A tryptophan on a surface loop, with a glutamate beside it, marked one edge of the site on this putative glutamine amidotransferase from Eubacteriales. The site also took in a glycine-rich loop and a mixture of acidic and basic side chains, and the binder was a nanobody. All structures and binding outcomes here were predicted by a model, and none was measured in an assay.

Target sequence: MKPRVLLSCSPNGAVNYENAILCAGGTPVSICFPSVVEEYDGLLLCGGGDIAPSCFHQENRGSKEINALRDESELALISAFLSKNKPIMGICRGHQVLNVSLGGSLIQDISPELHLFHTVEEWEAGDKIHPIRTLSGSLPARLLGPVCAVNSSHHQAVDAIGRGLNATAWSESGLVEALEHENLPVFSFQFHPERISYYRRRPDACDCASIFEHFIALCGGG

Starting nanobody: QVQLQESGGGLVEAGGSLRLSCLGSGLFTLLSKNGWFRQAPGKEREFVASIDSSGRTTNYADSVKGRFTISRDNAKNTVYLQMSSLKPEDTAVYYCAGKYGSEPPVWGQGTQVTVSS

This is the structural model for those sequences.
């Protein structure tokens, strides 16, 4: 049976995420701001707007496009999937909300000079491309190698790391690009592997299909 | 997912007025921003105007300031572009767009506006 993966997604839709899950051998179920957890084999937290700073005990210093219903929904989903030891993968916003759910914090707006390398202008479609380095022996090192080029479309980043999570990849400036949980099948990426895998492969970035294949293997119980 | 559908385009004389509508389906009000873009033949698609979900923050391209007004009616899931003092250089296909966070924008099919001299 193909694993059923819940995609918590934005109103823009989830086509790139759905295609990646389909290509990796899973069945994607996309719901915008789900409020009730059905029986699913894994959770994919998709991209979107910023998390409300009150969720990490800060006043707003640059967070925008906040939707409290999405924040509440995703925090509850993460709690539910963690309690059942089910796989969770976070992408971009999903990477950030996963960190916050475990008590971490965010840089609410990365420094202006870093916007050149990481932030896409509001209505533009093209991602920035930059290298990351991975921690030897980590999940991203095994899947992508010690150094690779990835995409970027974000203005926030992980700051204090949540409980049980370890940083395992970084940009050249030291922004956290990957997190993985020490004990649970839970991991996340600041970049957008769904936009550089399968149908979205591009010659200037590494192939991230292995990320989705690994996630689906975890959802299937191997 | 949200789908966007433009209407209200047509042929109008220079100096005239026209109102474009963009009807959103599905979860339209969850989009954080909506915009209008236009593309003349042989040119790149260019920004015209944008409005946030509350209707309070608007932005306009310099070429249309003072002549065009973007507005929204959330009860009708509709964003409007009121165009006045139209010029032949405003001739283009006009596209409605919506976005949420870092996700790629969604686009409508476009509506033709032709301004005759």
């Amino acid at each position: 049976m193909k694993p059923r993966v819940l995609l918590s997604c934005s109103p823009n839709g989830a086509v790139n995420y759905e295609n990646a899950i389909l290509c990796a051998g899973g069945t994607p179920v996309s719901i915008c701001f789900p409020s009730v957890v059905e029986e699913y084999d894994g959770l994919l937290l998709c991209g979107g707007g910023d998390i409300a700073p009150s969720c990490f005990h800060q006043e707003n210093r640059g967070s925008k496009e906040i939707n409290a219903l999405r924040d509440e929904s995703e925090l509850a989903l993460i709690s539910a999937f963690l309690s059942k030891n089910k796989p969770i993968m976070g992408i971009c916003r999903g990477h950030q909300v996963l960190n916050v759910s475990l008590g971490g914090s965010l840089i609410q707006d990365i420094s202006p000079e870093l916007h050149l390398f990481h932030t896409v202008e509001e209505w533009e479609a093209g991602d920035k491309i930059h290298p990351i380095r991975t921690l030897s022996g980590s999940l991203p090192a095994r899947l992508l190698g010690p150094v690779c080029a990835v995409n970027s479309s974000h203005h926030q980043a992980v700051d204090a790391i949540g409980r049980g999570l370890n940083a395992t990849a970084w940009s050249e400036s030291g922004l956290v690009e990957a997190l993985e949980h020490e004990n649970l099948p839970v991991f996340s990426f600041q970049f957008h592997p769904e936009r550089i895998s399968y149908y979205r492969r591009r010659p200037d970035a590494c192939d991230c299909a292995s990320i989705f294949e690994h996630f689906i293997a975890l959802c299937g119980g191997g | 997912q949200v789908q966007l559908q433009e209407s209200g385009g047509g042929l109008v004389e220079a100096g005239g007025s026209l109102r474009l509508s963009c009807l959103g389906s599905g979860l339209f009000t969850l989009l954080s921003k909506n915009g209008w873009f236009r593309q003349a033949p042989g040119k790149e698609r260019e920004f015209v105007a944008s409005i946030d979900s509350s209707g309070r923050t608007t932005n306009y391209a310099d070429s249309v300031k003072g002549r065009f007004t973007i507005s929204r009616d959330n009860a009708k899931n509709t964003v409007y572009l009121q165009m006045s003092s139209l010029k032949p250089e405003d001739t283009a296909v006009y596209y409605c767009a919506g976005k949420y966070g870092s996700e790629p924008p969604v686009w409508g099919q476009g509506t033709q506006v032709t301004v005759s001299s």

Numbering runs sequentially along each chain and follows no antibody scheme. At the start, the nanobody's CDR3 lay along the target's Ser10 to Asn12 and Gly47 to Gly49 and reached its Arg195. CDR1 touched the target's Pro11, Cys32, Phe33 and Glu65, and both loops met its Glu122 and Trp123. Each trial was made on the best design so far, called the parent.

In trial 1, judged against the parent, glutamate 103 to lysine in CDR3 conferred greatly diminished predicted binding. The glutamate had formed a salt bridge with the target's Arg195 and hydrogen bonds with its Tyr17 and Gly47 backbone, despite lying near its Glu194. The variant could not be placed reliably. Reversing the charge probably turned attraction to Arg195 into repulsion.

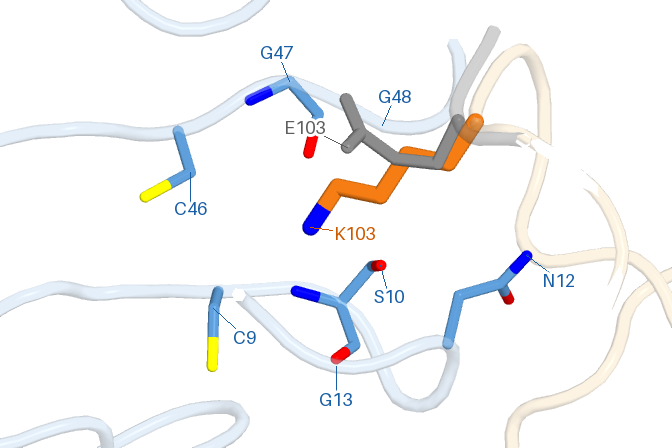
Glutamate 103 (gray) to lysine (orange), laid onto the parent's pose, with target residues including Ser10, Asn12 and Gly47 in blue. Each close-up shows one of several predicted models, with close polar atoms joined by dashes; only those that persist from model to model count as bonds in the text.

In trial 2, the serine 102 to aspartate variant looked, by prediction, like neither a better nor a worse binder than the parent. This CDR3 position still rested against the target's Ser153 and hydrogen-bonded through its backbone to Arg195, but lost a backbone bond to Gly48. A short acid seemed tolerable here, and the parent stayed.

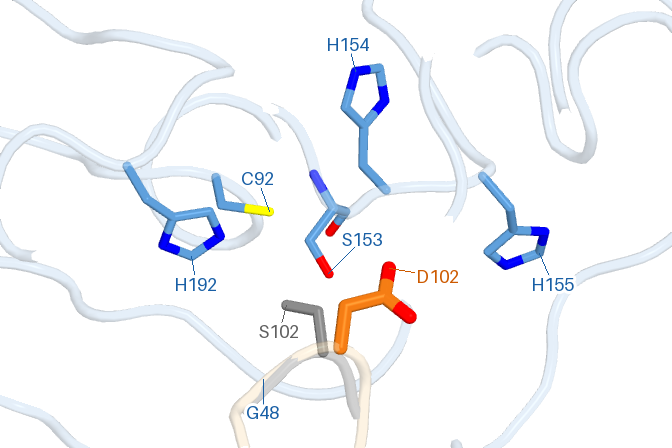
Serine 102 to aspartate, with target Gly48, Cys92, Ser153 and His192.

In trial 3, the model suggested that serine 102 to leucine severely hindered recognition of the target. No dependable pose emerged to compare with the serine's contacts. A branched hydrocarbon may have been too bulky and nonpolar for the space by the target's Gly48 and Ser153.

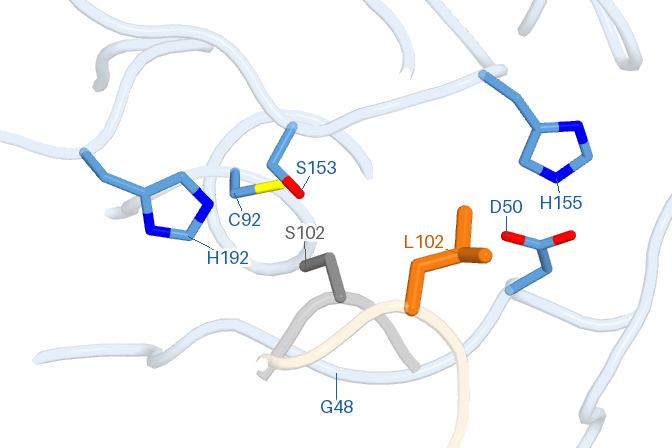
Serine 102 to leucine, with target Gly48, Ser153, His155 and His192.

In trial 4, applied to the parent, lysine 99 to arginine in CDR3 favored predicted binding. The lysine had only leaned on the target's Glu122 and Trp123. Arginine kept those contacts and formed salt bridges with Glu65 and Glu122, plausibly because its broad guanidinium group could span the acids. Next to it, the binder's Tyr100 gave up a backbone bond to the target's Asn12 and engaged Glu65. This variant became the parent.

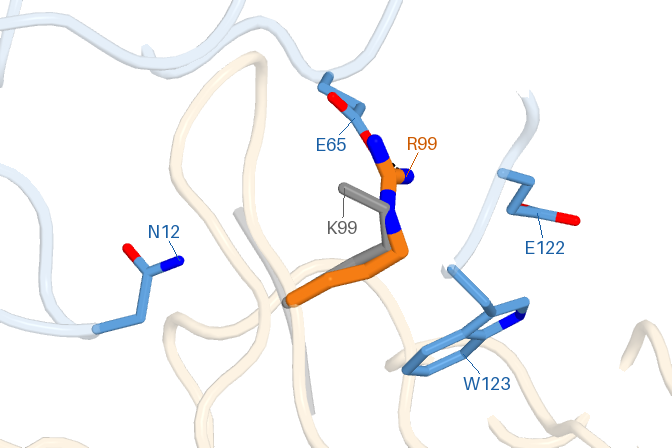
Lysine 99 to arginine, with target Asn12, Glu65, Glu122 and Trp123.

In trial 5, leucine 31 to phenylalanine in CDR1 together with glycine 101 to aspartate in CDR3 conferred much weaker predicted binding. The leucine had lain against the target's Pro11 and Asn12, and the glycine backbone had bonded to its Glu65. The model found no convincing pose. The ring may have crowded its neighbors, or the new acid may have repelled Glu65, but the effects could not be separated.

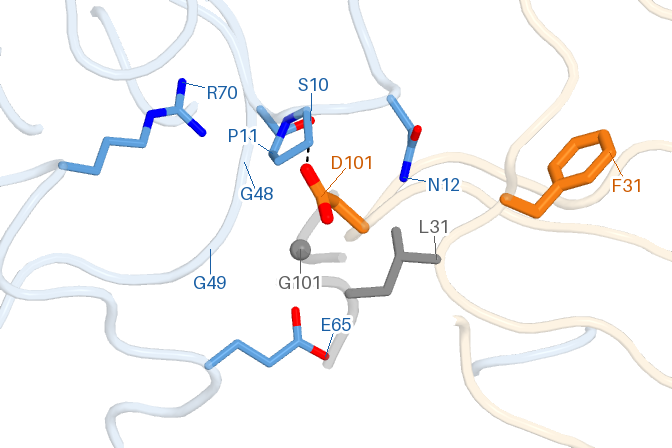
Leucine 31 to phenylalanine and glycine 101 to aspartate, with target Pro11, Asn12 and Glu65.

In trial 6, the tyrosine 100 to aspartate variant looked like a better binder than the parent in the model. The CDR3 tyrosine had spread over the target's Ser10, Pro11, Gly48, Gly49 and Glu65. Aspartate covered less surface but made a hydrogen bond to Ser10 and a salt bridge with Arg70. These apparently outweighed both its nearness to the acidic Glu65 and the loss of the bond from the binder's Glu103 to the target's Gly47. The replacement was carried forward.

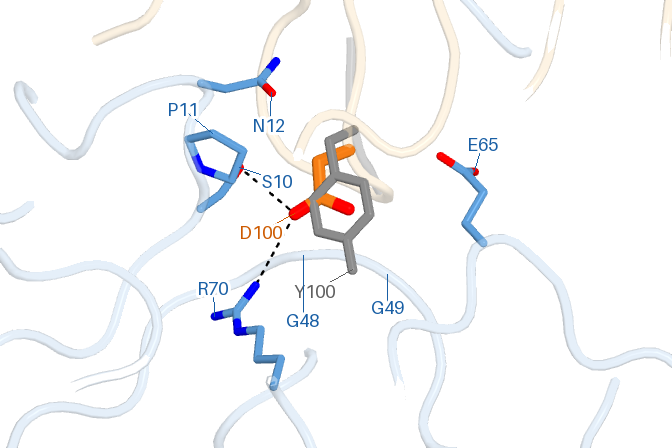
Tyrosine 100 to aspartate, with target Ser10, Gly48, Glu65 and Arg70.

In trial 7, the model suggested that lysine 33 to arginine in CDR1 hindered recognition. Arginine preserved the salt bridge with the target's Glu122 but lost the lysine's close fit against Glu122 and Trp123. Charge alone was seemingly not enough, and the slimmer lysine may have suited the space better.

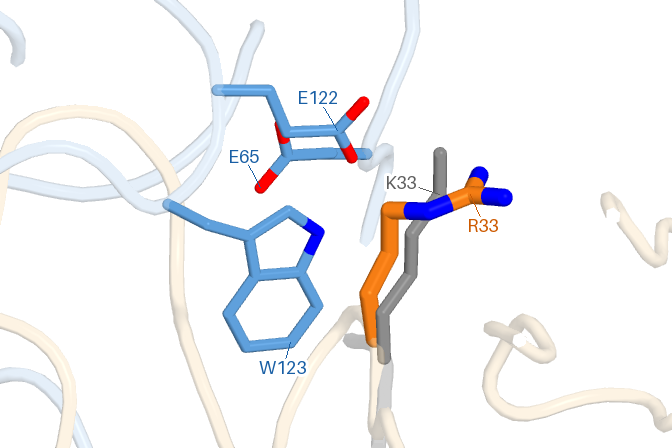
Lysine 33 to arginine, with target Glu65, Glu122 and Trp123.

In trial 8, serine 102 to asparagine disfavored predicted binding. The asparagine gained a hydrogen bond to the backbone of the target's Ser153, but the backbone bond to Gly48 disappeared. The binder's Asp100 and Glu103 also lost their contacts with the target's Ser10, suggesting that the amide had nudged the loop out of place.

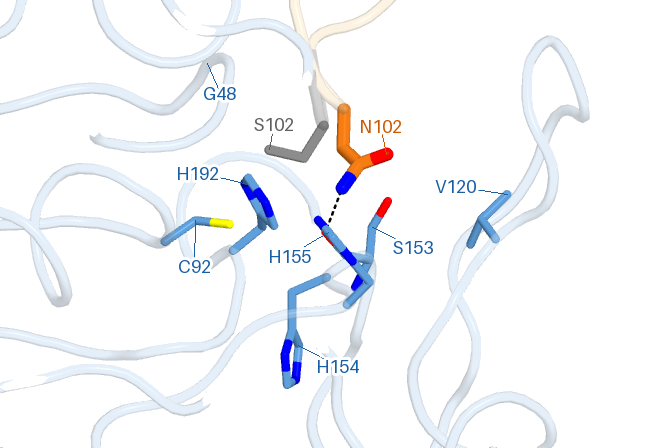
Serine 102 to asparagine, with target Gly48, Ser153, His154 and His192.

In trial 9, judged against the parent, leucine 30 to threonine in CDR1 with aspartate 100 to alanine conferred sharply diminished predicted binding. The variant had no trustworthy pose. Alanine could not reproduce the aspartate's bonds to the target's Ser10 and Arg70, and threonine offered less nonpolar surface where leucine had met its Pro11 and Phe33. Either loss could have been responsible.

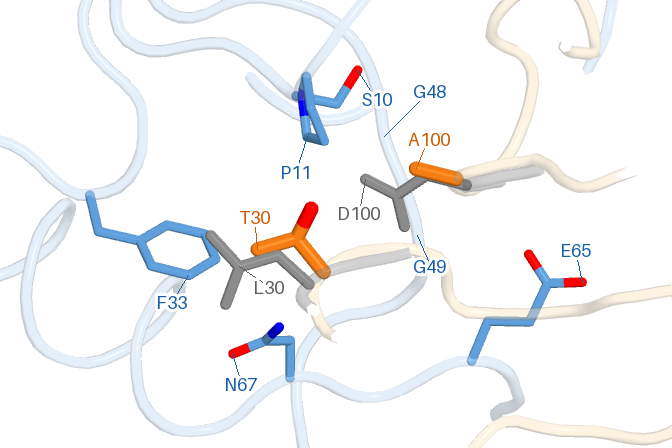
Leucine 30 to threonine and aspartate 100 to alanine, with target Ser10, Pro11 and Phe33.

In trial 10, the variant combining glycine 98 to proline and proline 104 to leucine, both in CDR3, looked like a far worse binder in the model. Proline, which has no backbone NH, still touched the target's Asn12 but lacked the glycine's hydrogen bond to it. Leucine retained position 104's backbone bond to Asn12 and added contact with the target's Arg195. The binder's Ser32 also lost its bond to the target's Glu65. Relocating a proline may have reshaped the loop, though neither replacement was tested alone.

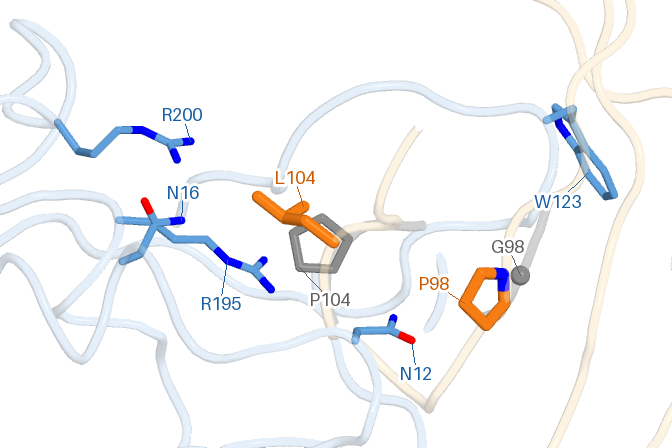
Glycine 98 to proline and proline 104 to leucine, with target Asn12, Trp123 and Arg195.

In trial 11, the model suggested that proline 104 to serine hindered recognition. The backbone bond to the target's Asn12 survived, although the binder's Glu103 drew away from that residue. With so little changed in the contacts, the proline's value may have lain in stiffening CDR3.

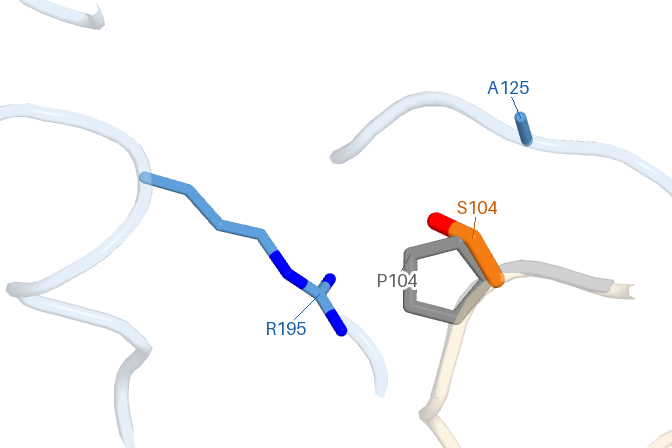
Proline 104 to serine, with target Ala125 and Arg195.

In trial 12, applied to the parent, serine 102 to glutamine disfavored predicted binding. The longer side chain hydrogen-bonded to the target's Ser153 and reached His154. As with asparagine, the backbone bond to Gly48 was lost and the binder's Glu103 left the target's Ser10. The added reach apparently came at the expense of how the loop sat.

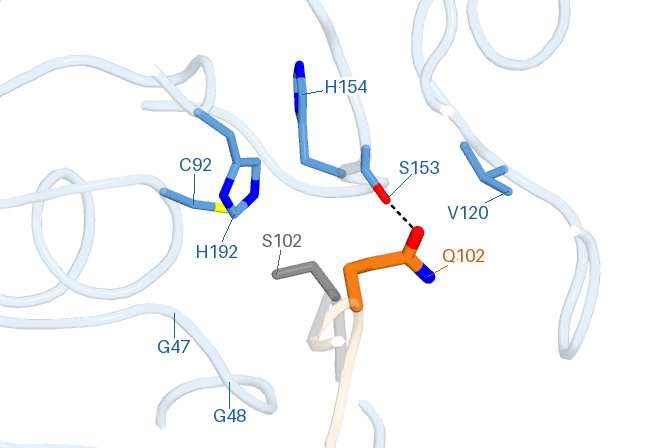
Serine 102 to glutamine, with target Gly48, Ser153, His154 and His192.

In trial 13, arginine 99 to asparagine conferred far weaker predicted binding than the parent's. The arginine had bridged the target's Glu65 and Glu122 and lain against Trp123, whereas the variant found no settled position. A short, neutral side chain presumably lacked both the reach and the charge for this acidic patch.

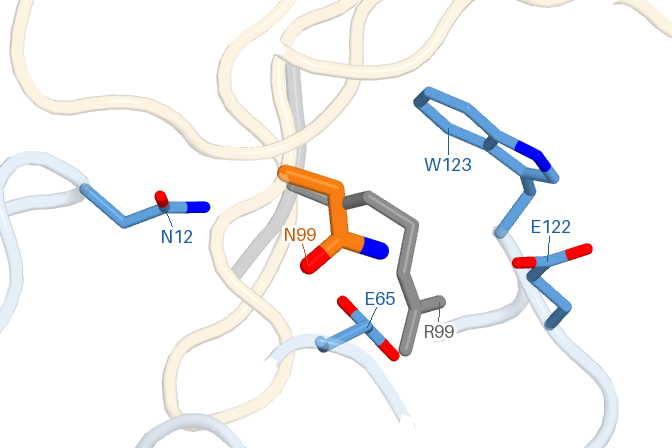
Arginine 99 to asparagine, laid onto the parent's pose, with target Glu65, Glu122 and Trp123.

In trial 14, the serine 32 to arginine variant looked like a worse binder in the model. The CDR1 serine had hydrogen-bonded to the target's Glu65. Arginine still touched Glu65 but formed no salt bridge, bonding instead to the backbone of the target's Ile66. It was probably too long to use an acid so close by.

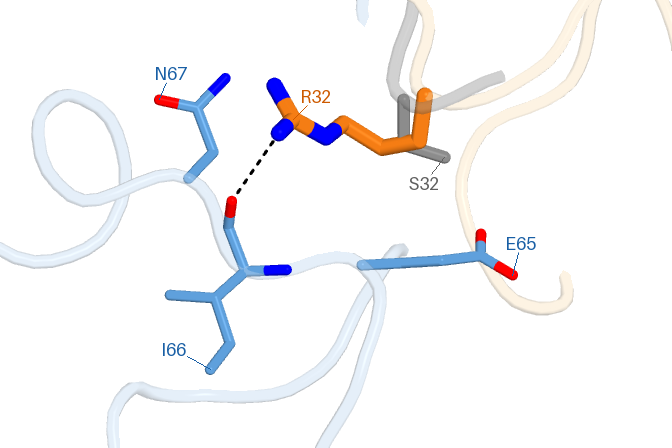
Serine 32 to arginine, with target Glu65, Ile66 and Asn67.

In trial 15, the model suggested that asparagine 34 to threonine with glycine 35 to serine, both in CDR1, enhanced recognition. The old residues had only grazed the target's Trp123. Threonine made no lasting contact and serine merely brushed Glu122, so the benefit was probably indirect. The binder's Lys33 gained a salt bridge with the target's Glu65, and its framework Phe47 met Glu122, while its Lys33 and Phe37 withdrew from Trp123. Neither replacement could be credited alone, and both passed into the new parent.

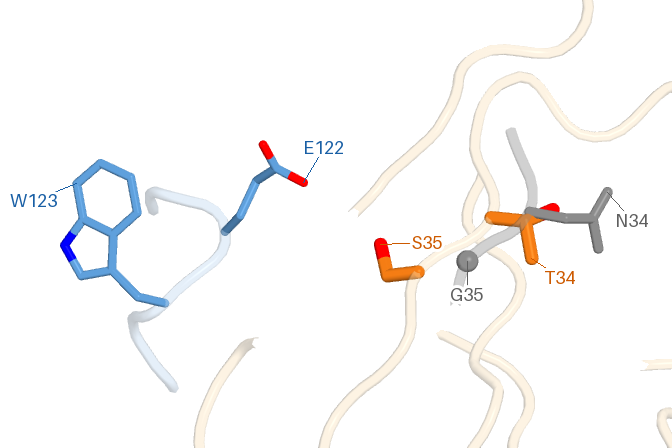
Asparagine 34 to threonine and glycine 35 to serine, with target Glu122 and Trp123.

In trial 16, serine 102 to aspartate, applied to this newer parent, disfavored predicted binding. The serine now hydrogen-bonded to the target's His192, and aspartate lost that bond while keeping the Ser153 and Arg195 contacts. The binder's Asn59 also lost its bond to the target's Glu122. A replacement that had been neutral in trial 2 was now costly, perhaps because the serine had acquired a new role.

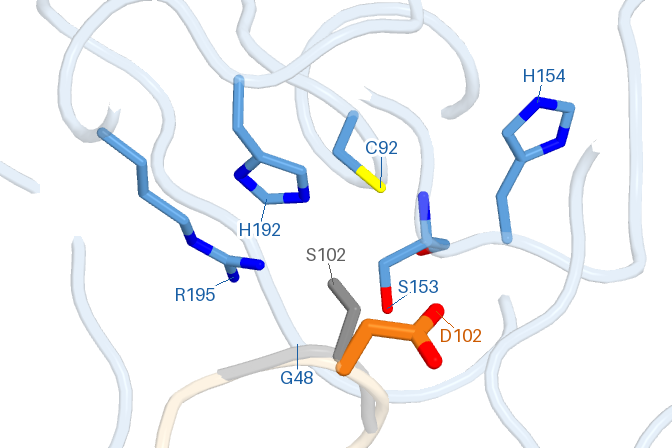
Serine 102 to aspartate, with target Ser153, His192 and Arg195.

In trial 17, leucine 27 to isoleucine in CDR1 with serine 102 to tryptophan conferred greatly diminished predicted binding. Isoleucine matched the leucine's contacts with the target's Pro11 and Cys32. Tryptophan spread over its Thr119, Ser153, His154 and His155 but lost the His192 bond. The binder's Lys33 also parted from the target's Glu65, and its Phe47 from Glu122 and Trp123. Earlier results at position 102 made the bulky ring the likelier cause, though it was not isolated.

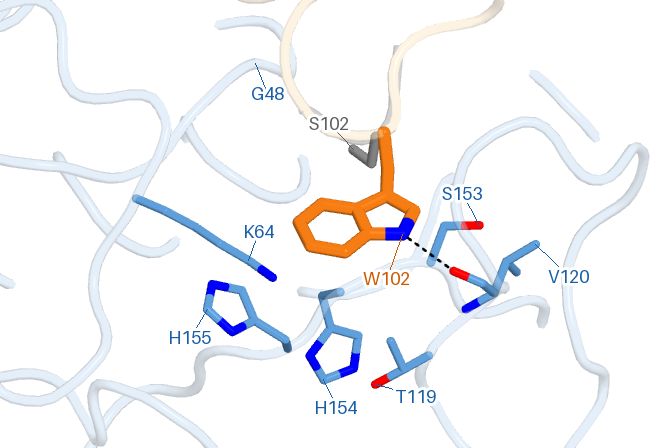
Leucine 27 to isoleucine and serine 102 to tryptophan, with target Thr119, Ser153, His154 and His155.

In trial 18, the variant with serine 35 to glycine and arginine 99 to lysine, both reversions, looked like a worse binder in the model. Glycine grazed the target's Trp123 where serine had brushed Glu122. By now the parent's Arg99 only skimmed the target's Asn12, whereas lysine formed a salt bridge with Glu65 and touched Glu122 and Trp123. The local contacts therefore did not explain the decline. It may have reflected the binder's Lys33 losing its bridge to Glu65 and its Phe47 leaving the target.

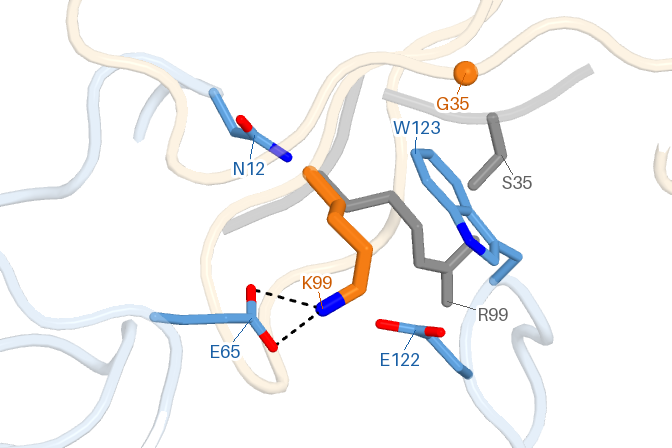
Serine 35 to glycine and arginine 99 to lysine, with target Asn12, Glu65, Glu122 and Trp123.

The best design overall was that of trial 15, carrying lysine 99 to arginine, tyrosine 100 to aspartate, asparagine 34 to threonine and glycine 35 to serine. It was predicted to bind far better than the starting nanobody, with a confidently modelled interface.

Final nanobody: QVQLQESGGGLVEAGGSLRLSCLGSGLFTLLSKTSWFRQAPGKEREFVASIDSSGRTTNYADSVKGRFTISRDNAKNTVYLQMSSLKPEDTAVYYCAGRDGSEPPVWGQGTQVTVSS

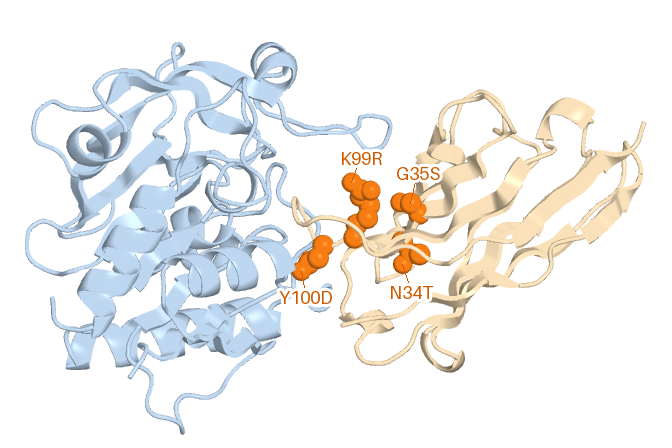
The whole final complex, with the target in pale blue, the binder in pale orange and side chains that differ from the start as orange spheres.

For this target, the predictions favored a CDR3 with acids at binder positions 100 and 103, the first facing the target's Ser10 and Arg70 and the second its Tyr17 and Arg195. Between them, position 102 did best as a small serine, which ended up bonded to the target's His192. Proline was preferred at 104, and the glycines at 98 and 101 supplied backbone bonds to the target's Asn12 and Glu65, although they were only ever replaced in pairs with other residues.

Toward the target's Glu65 and Glu122, the predictions favored serine at binder position 32 and lysine at 33, with Thr34 and Ser35 taken together. Arginine was preferred at 99, even though it ended with little direct contact. The binder's Val2 and its leucines at 27, 30 and 31 covered the target's patch of Pro11, Cys32 and Phe33, while its Phe47, Ser50 and Asn59 gathered around Glu122. The changes to avoid, by these predictions, were a positive charge at 103, larger side chains at 102, a short neutral residue at 99, arginine at 32 or 33, and extra contacts that displaced the loops' existing hydrogen bonds without a good polar pairing in return.